# Changing a nanobody against hydroxyisourate hydrolase

The starting design is a 115-residue nanobody that sits against the hydroxyisourate hydrolase of Alicyclobacillus, using its framework as well as its three CDR loops.

Target sequence: MGDRDMMSGCITTHILDLAQGLPAGGIEVELWRLVPQREPYRVCKCRTGPDGRPPQPLSEGHAIETGEYEIVLHTKAYYAATGGLFSAETIFPVARVRFHINDPSQHYHIPVLITPSSFTAYRGS

Starting nanobody: QVQLQESGGGLVQAGGSLRLSCAASGSSIGYNPVTWYRQAPGKQREWVATMVSETNLVYASSVEGRFTLSRDNAKNTVYLQMNSLKPEDTAVYYCNLYKGSDFYWGQGTQVTVSS

Predicted structure:
């Protein structure tokens, strides 16, 4: 009966390629944990599936702590792999999205909208 | 399910203005991103602008300063005000809603800017 509580908190993302009007399938995603006065450490590294989503949450359950996290997207490599259509326009080697978790029991869904020259993140519903 | 309908396109002379509407039915737009794309004949679809939220608006460099997004929640509609139009803005304009795991597309509205 306590299994529901272990599944409550999670960090998820969804990467949307605005330039092509498609989910960003195959983009490399990392989640990092930043703790004051300690070296940052990587929580996970994965690639999105064809739907632009990591195959599993970036972090979930008791692993999530109050504090600072950072999503890192390998946007330049992603656009380079699209047959070179946008590679000359890509100016960000990676896109970094720093955010704060106040309540580890909540779902933090952080979609990121990307173009070769821009990225925008927000907390989704 | 959600259906989107663009309107407000037409023929206008360079330097003129048009306002496009993207009206949603079947469900509320809510807090979901709404994006305008355009596609000219023989060209790839081009991103124009995205309303991430009412206060987070992002524009392609080719239209920044000339195009403005807004919304009317009561009408469940997002607008694209297009000023200082150029012949290069000639295209079919599409709105797109990202809601849940899905993209919803309208059928498009033609904008033609004559020199």
């Amino acid at each position: 009966m306590g299994d529901r509580d272990m599944m409550s908190g999670c960090i998820t993302t969804h990467i949307l390629d605005l330039a092509q009007g498609l989910p960003a399938g195959g983009i490399e995603v990392e989640l990092w944990r930043l703790v004051p006065q300690r070296e940052p450490y990587r929580v996970c590294k994965c690639r999105t599936g064809p739907d632009g989503r990591p195959p599993q949450p970036l972090s979930e359950g008791h692993a999530i702590e109050t504090g600072e996290y950072e999503i890192v997207l390998h946007t330049k490599a992603y656009y380079a792999a699209t047959g070179g259509l946008f590679s000359a326009e890509t100016i960000f080697p990676v896109a970094r999205v720093r955010f704060h978790i106040n309540d580890p029991s909540q779902h933090y869904h952080i979609p990121v909208l990307i173009t070769p020259s821009s990225f925008t993140a927000y907390r989704g519903s | 399910q959600v259906q989107l309908q663009e309107s407000g396109g037409g023929l206008v002379q360079a330097g003129g203005s048009l306002r496009l509407s993207c009206a949603a039915s079947g469900s509320s737009i809510g807090y979901n991103p709404v994006t305008w794309y355009r596609q000219a004949p023989g060209k790839q679809r081009e991103w124009v602008a995205t309303m991430v939220s009412e206060t987070n608006l992002v524009y392609a460099s080719s239209v920044e300063g000339r195009f403005t997004l807004s919304r009317d929640n009561a009408k469940n509609t997002v607008y694209l005000q297009m000023n200082s139009l150029k012949p290069e803005d000639t295209a079919v304009y599409y709105c797109n809603l990202y809601k849940g795991s899905d993209f919803y597309w309208g059928q498009g509205t033609q904008v033609t800017v004559s020199s």

Numbering runs sequentially along each chain, not by an antibody scheme. The nanobody's framework residues Y37 and R45 hydrogen-bond to the target backbone at L18 and Q20, while W47 rests on target L18 and T115. From CDR1 and CDR2, P33 and V52 meet target Y122. CDR3 reaches target H14 with Y98, R53 with S101, and L16, L22 and P23 with F103.

All structures here are computed, and every gain or loss in binding is a prediction rather than a measurement. Each mutant is built on, and compared with, the best design so far, the incumbent.

## T50D and Y98H

Nanobody T50 only grazes target L18 and L113, whereas Y98 hydrogen-bonds to target H14 and lies against H14 and L16. The pair of changes is predicted to weaken binding. No reliable pose emerges, so explanations are tentative: aspartate brings charge near two leucines, and histidine lacks tyrosine's reach.

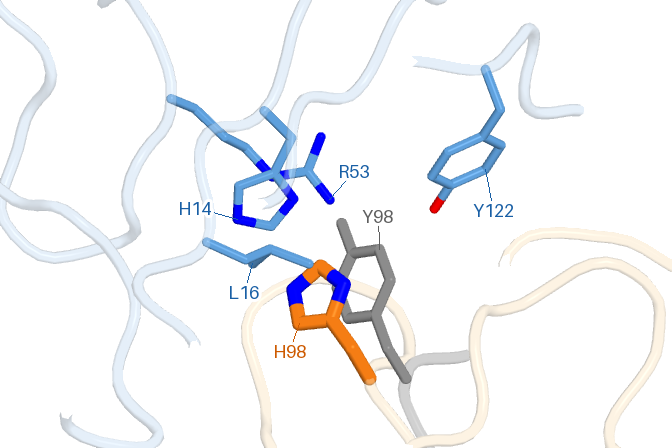
Y98H beside target H14, L16, R53 and Y122, with the old side chain gray, the new one orange and target residues blue. Here and below, any dashes link polar atoms that lie close in one sampled model; the text goes by what most predictions agree on, which may be fewer bonds.

## V52I and Y98S

Nanobody V52 sits against target L113, T120 and Y122, and Y98 holds H14 and L16. Predicted binding weakens, again without a dependable pose. Serine gives up the whole aromatic ring, which seems a greater disturbance than isoleucine's extra carbon.

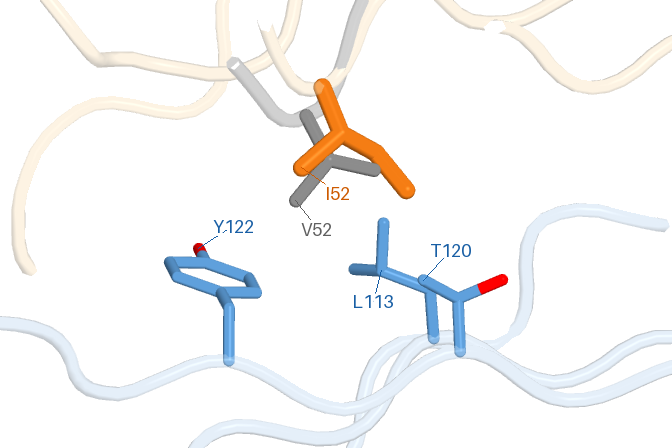
V52I with target L113, T120 and Y122.

## V52F and F103I

These changes replace the nanobody valine at target L113, T120 and Y122 and the phenylalanine covering L16, L22 and P23. The mutant is predicted to weaken binding, and its placement is uncertain. A ring may crowd position 52, or isoleucine may cover too little at 103.

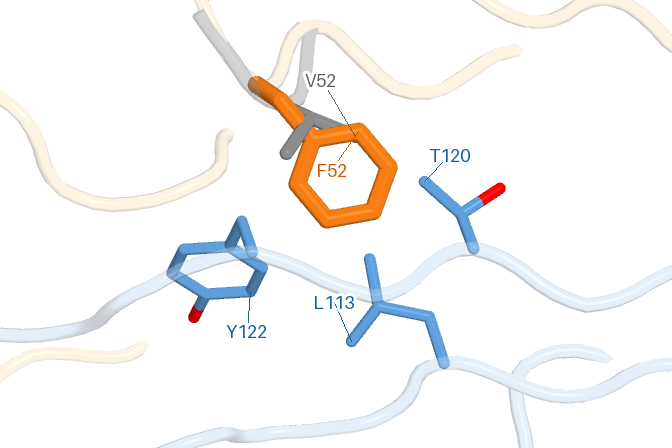
V52F, laid onto the earlier design's pose, with target L113, T120 and Y122.

## P33L and V58I

Nanobody P33 touches target Y122, and V58 just brushes T120. Together the changes are predicted to strengthen binding, and this mutant becomes the incumbent. I58 settles against T120 as V52 loses that contact, while L33 lightly touches L16, L113 and Y122. Longer hydrophobic side chains probably fill the interface better, though the credit cannot be divided.

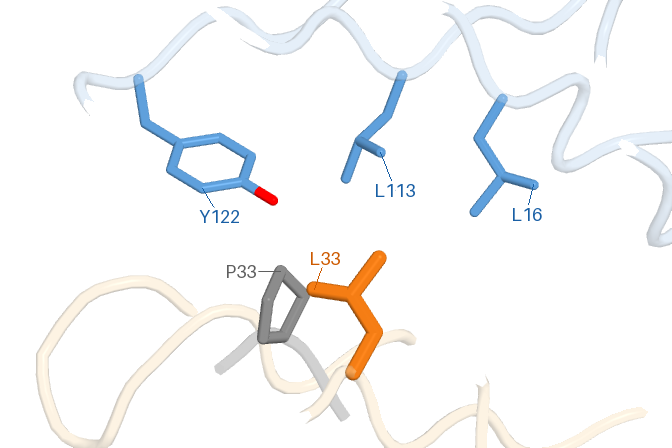
P33L with target L16, L113 and Y122.

## V52I and S101D

In the incumbent, V52 leans on target Y122 and S101 skims target D51 and R53. The prediction is stronger binding, so both changes carry forward. I52 reaches L113 as well as Y122, and D101 forms a salt bridge with R53. Both added hydrophobic contact and charge pairing plausibly help, which suggests that Y98S was the liability when V52I appeared earlier.

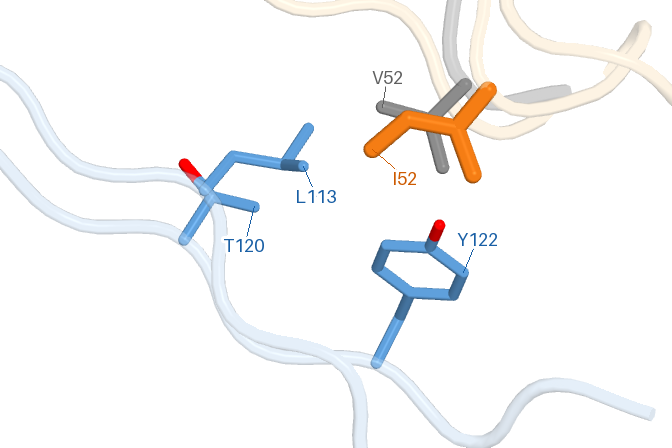
V52I beside target L113, T120 and Y122.

## I52V and I58T

Nanobody I52 contacts target L113 and Y122, and I58 contacts T120. Shortening both is predicted to weaken binding greatly. V52 keeps only Y122, although T58 gains a hydrogen bond to T120 and nanobody L33 closes on L113. Apparently these gains cannot repay the lost hydrophobic bulk; a hydroxyl must give up its bonds to water to make a new one.

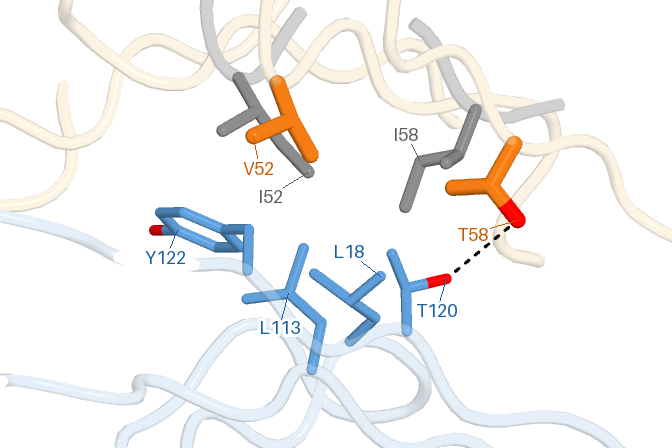
I52V and I58T with target L18, L113, T120 and Y122.

## I29V and D102T

Neither I29 in CDR1 nor D102 in CDR3 touches the target consistently. Predicted binding is essentially unchanged, and the incumbent stays. The new residues make no steady contact either, which probably explains the indifference. Nanobody Q44 loses a contact with target L85 at no evident cost.

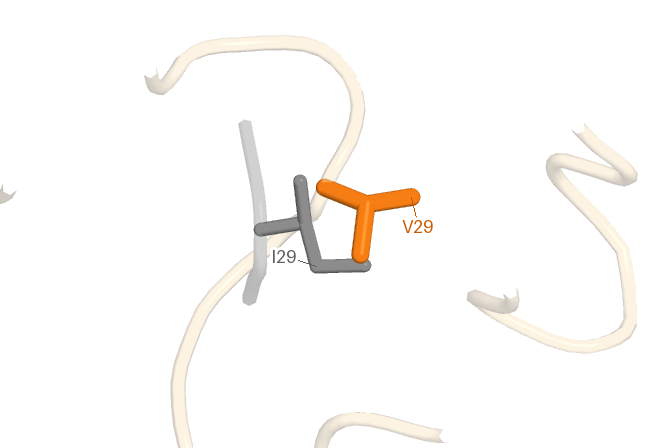
I29V, with no target residue close enough to be drawn.

## L33F and F103I

Nanobody L33 lightly touches target L16, L113 and Y122, while F103 now lies over G21, L22 and P23. A large weakening of binding is predicted, with no trustworthy pose. F103I has now accompanied two losses, hinting that a flat ring suits this stretch, but the bulkier F33 could also be responsible.

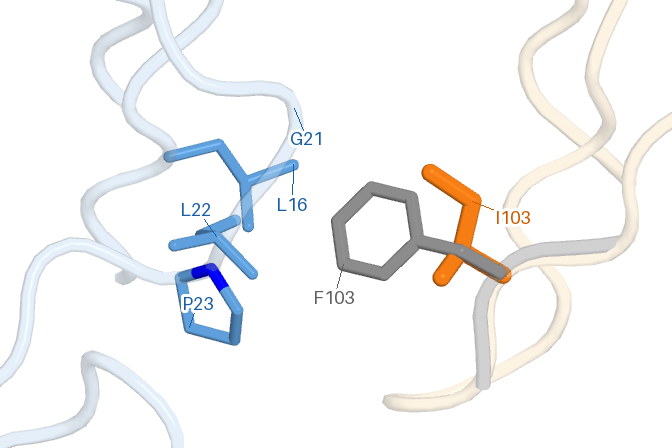
F103I, laid onto the earlier design's pose, with target L16, G21, L22 and P23.

## L33P, I58Q and Y98G

Here the nanobody changes at L33, near target L16, L113 and Y122; at I58, on T120; and at Y98, on H14 and L16. The combination is predicted to weaken binding severely, and the complex cannot be modelled with confidence. Removing the tyrosine side chain, making 58 polar and restoring proline could each contribute.

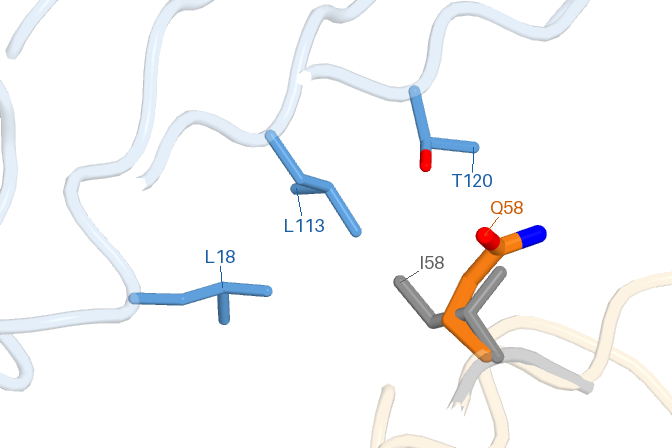
I58Q, laid onto the earlier design's pose, with target L18, L113 and T120.

## Y98Q and D101E

Nanobody Y98 hydrogen-bonds to target H14, and D101 pairs with target R53. This mutant is predicted to bind more weakly. Q98 retains L16 but loses H14, while nanobody F103 picks up L16. E101 keeps the salt bridge but presses against the similarly charged target D51. The missing hydrogen bond and the repulsion are both plausible costs.

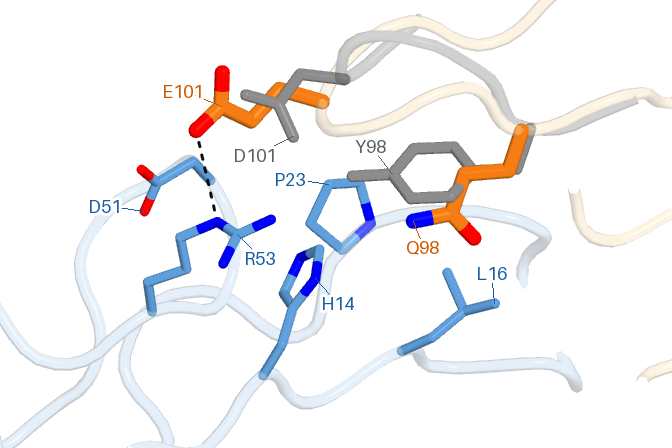
Y98Q and D101E with target H14, L16, P23, D51 and R53.

## L33V and T50S

Both nanobody residues make only glancing contacts, L33 with target L16, L113 and Y122, and T50 with L18 and L113. Trimming them is predicted to weaken binding sharply, and leaves no reliable pose. Such light contacts do not explain so large a loss; perhaps these side chains support their neighbours.

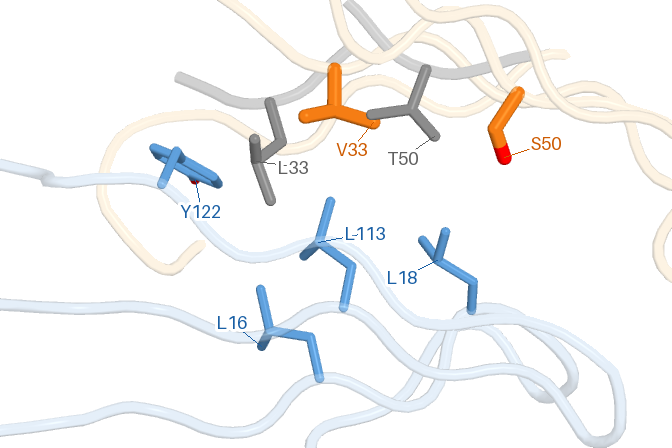
L33V and T50S with target L16, L18, L113 and Y122.

## Y31S, N56L and D102T

Nanobody Y31 and D102 have no steady target contact, and N56 grazes target Y122. The three changes are predicted to strengthen binding, and all pass into the new incumbent. L56 lies against Y122, while S31 and T102 make no lasting contact. Leucine on an aromatic ring is the likeliest source of the gain, although N56L is not tested alone.

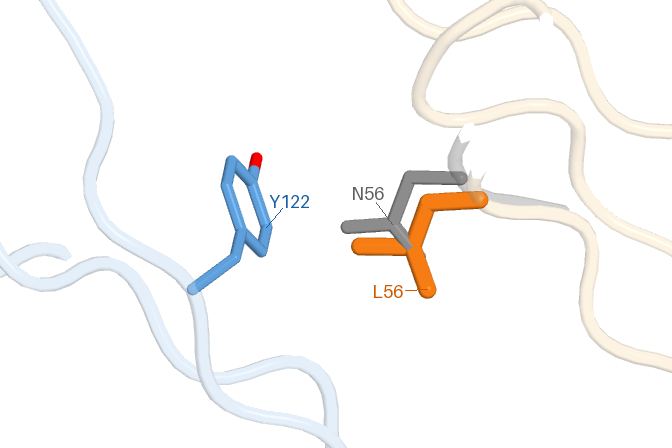
N56L with target Y122.

## L33F, Y98H and D101K

Nanobody L33 brushes target L16, L113 and Y122, and Y98 holds H14 and L16. D101 bridges to target R53, now with D51 close by. Binding is predicted to weaken markedly. F33 makes fuller contact with the same partners and K101 switches the salt bridge to D51, but H98 loses H14. The new contacts seemingly fail to replace those with H14 and R53.

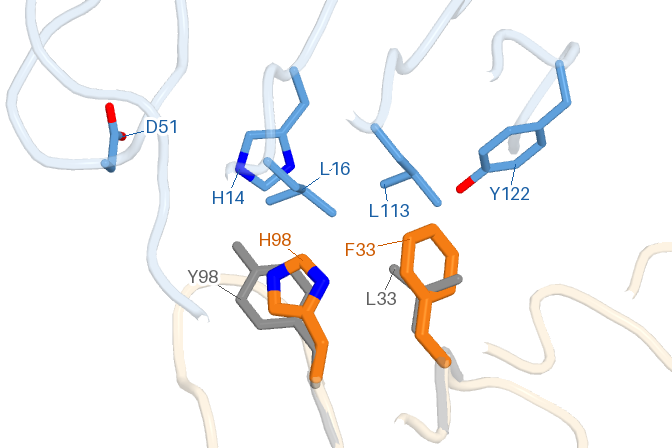
L33F and Y98H with target H14, L16, D51, L113 and Y122.

## L56S, I58L and D101T

In the incumbent, L56 rests on target Y122, I58 on T120, and D101 pairs with R53. The changes are predicted to weaken binding substantially. S56 lets go of Y122, and T101 touches target D51 but forms no salt bridge. Since L58 still contacts T120, the other two changes are the more obvious suspects.

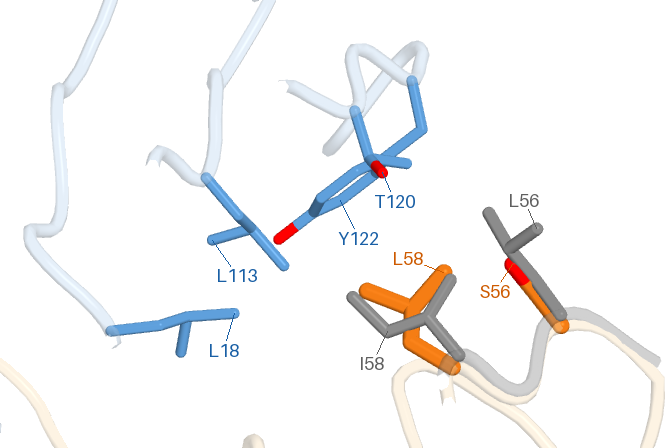
I58L and L56S with target L18, L113, T120 and Y122.

## T50I and Y98I

Nanobody T50 skims target L18 and L113, and Y98 engages H14 and L16. Predicted binding is much weaker. I50 gains firmer contact with L113, but I98 keeps only L16, and nanobody D101 loses its bridge to R53 and meets D51. The tyrosine may therefore help position CDR3 as well as hold H14.

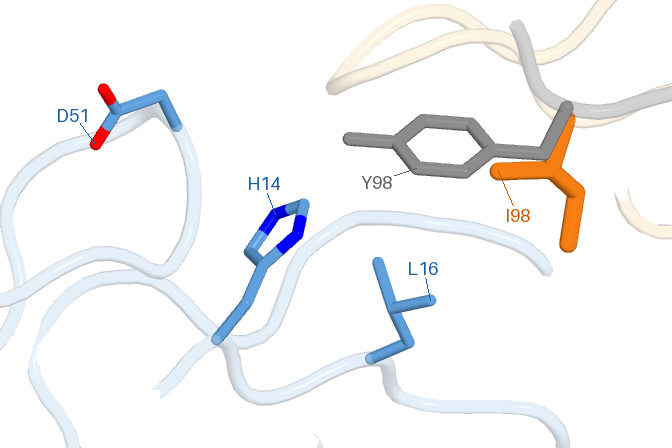
Y98I with target H14, L16 and D51.

## T50I, I58Y and F103W

Nanobody T50 lies near target L18 and L113, I58 on T120, and F103 across G21, L22 and P23. Enlarging all three is predicted to weaken binding heavily. Crowding is a reasonable guess, but without a credible pose it cannot be located.

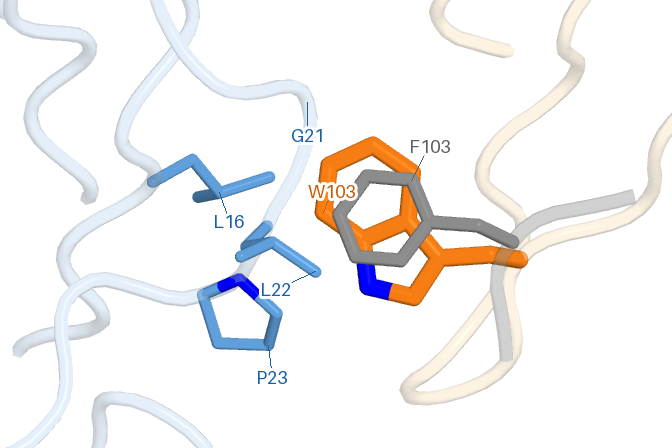
F103W with target L16, G21, L22 and P23.

## What this target wants from a binder

The best design carries Y31S, P33L, V52I, N56L, V58I, S101D and D102T. Its interface is confidently modelled, and it is predicted to bind far more strongly than the start.

Final nanobody: QVQLQESGGGLVQAGGSLRLSCAASGSSIGSNLVTWYRQAPGKQREWVATMISETLLIYASSVEGRFTLSRDNAKNTVYLQMNSLKPEDTAVYYCNLYKGDTFYWGQGTQVTVSS

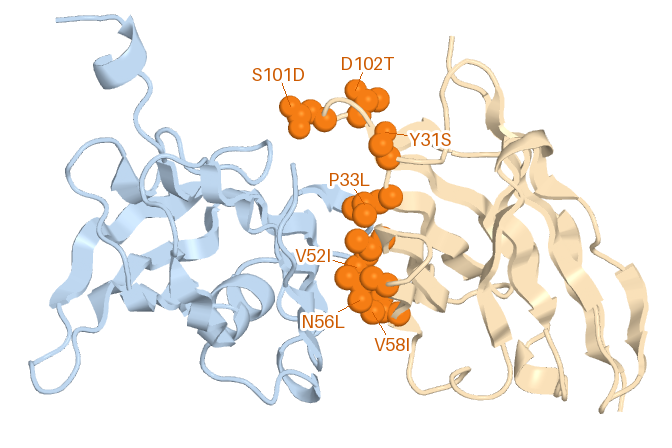
The final complex, with the target pale blue, the nanobody pale orange and side chains that differ from the start as orange spheres.

The predictions favor medium-sized aliphatic side chains in CDR2: I52 against target L113 and Y122, L56 on Y122, and I58 on T120. In CDR3 they favor Y98 for its ring and its hydrogen bond to target H14, D101 for the salt bridge with R53 despite nearby D51, and F103 over G21, L22 and P23. Framework Y37, R45 and W47 hold the target around L18, Q20 and T115, but are never varied. Nanobody L33 and T50 appear worth keeping despite their light contacts, while positions 29 and 102 seem tolerant.

Because changes always come in combination, the cautions are inferences. The predictions argue against replacing Y98 or F103, putting short polar residues at 56 or 58, adding aromatic bulk at 33, 52 or 58, and giving up the negative charge at 101. A new hydrogen bond or salt bridge does not guarantee better predicted binding when established contacts are lost along the way.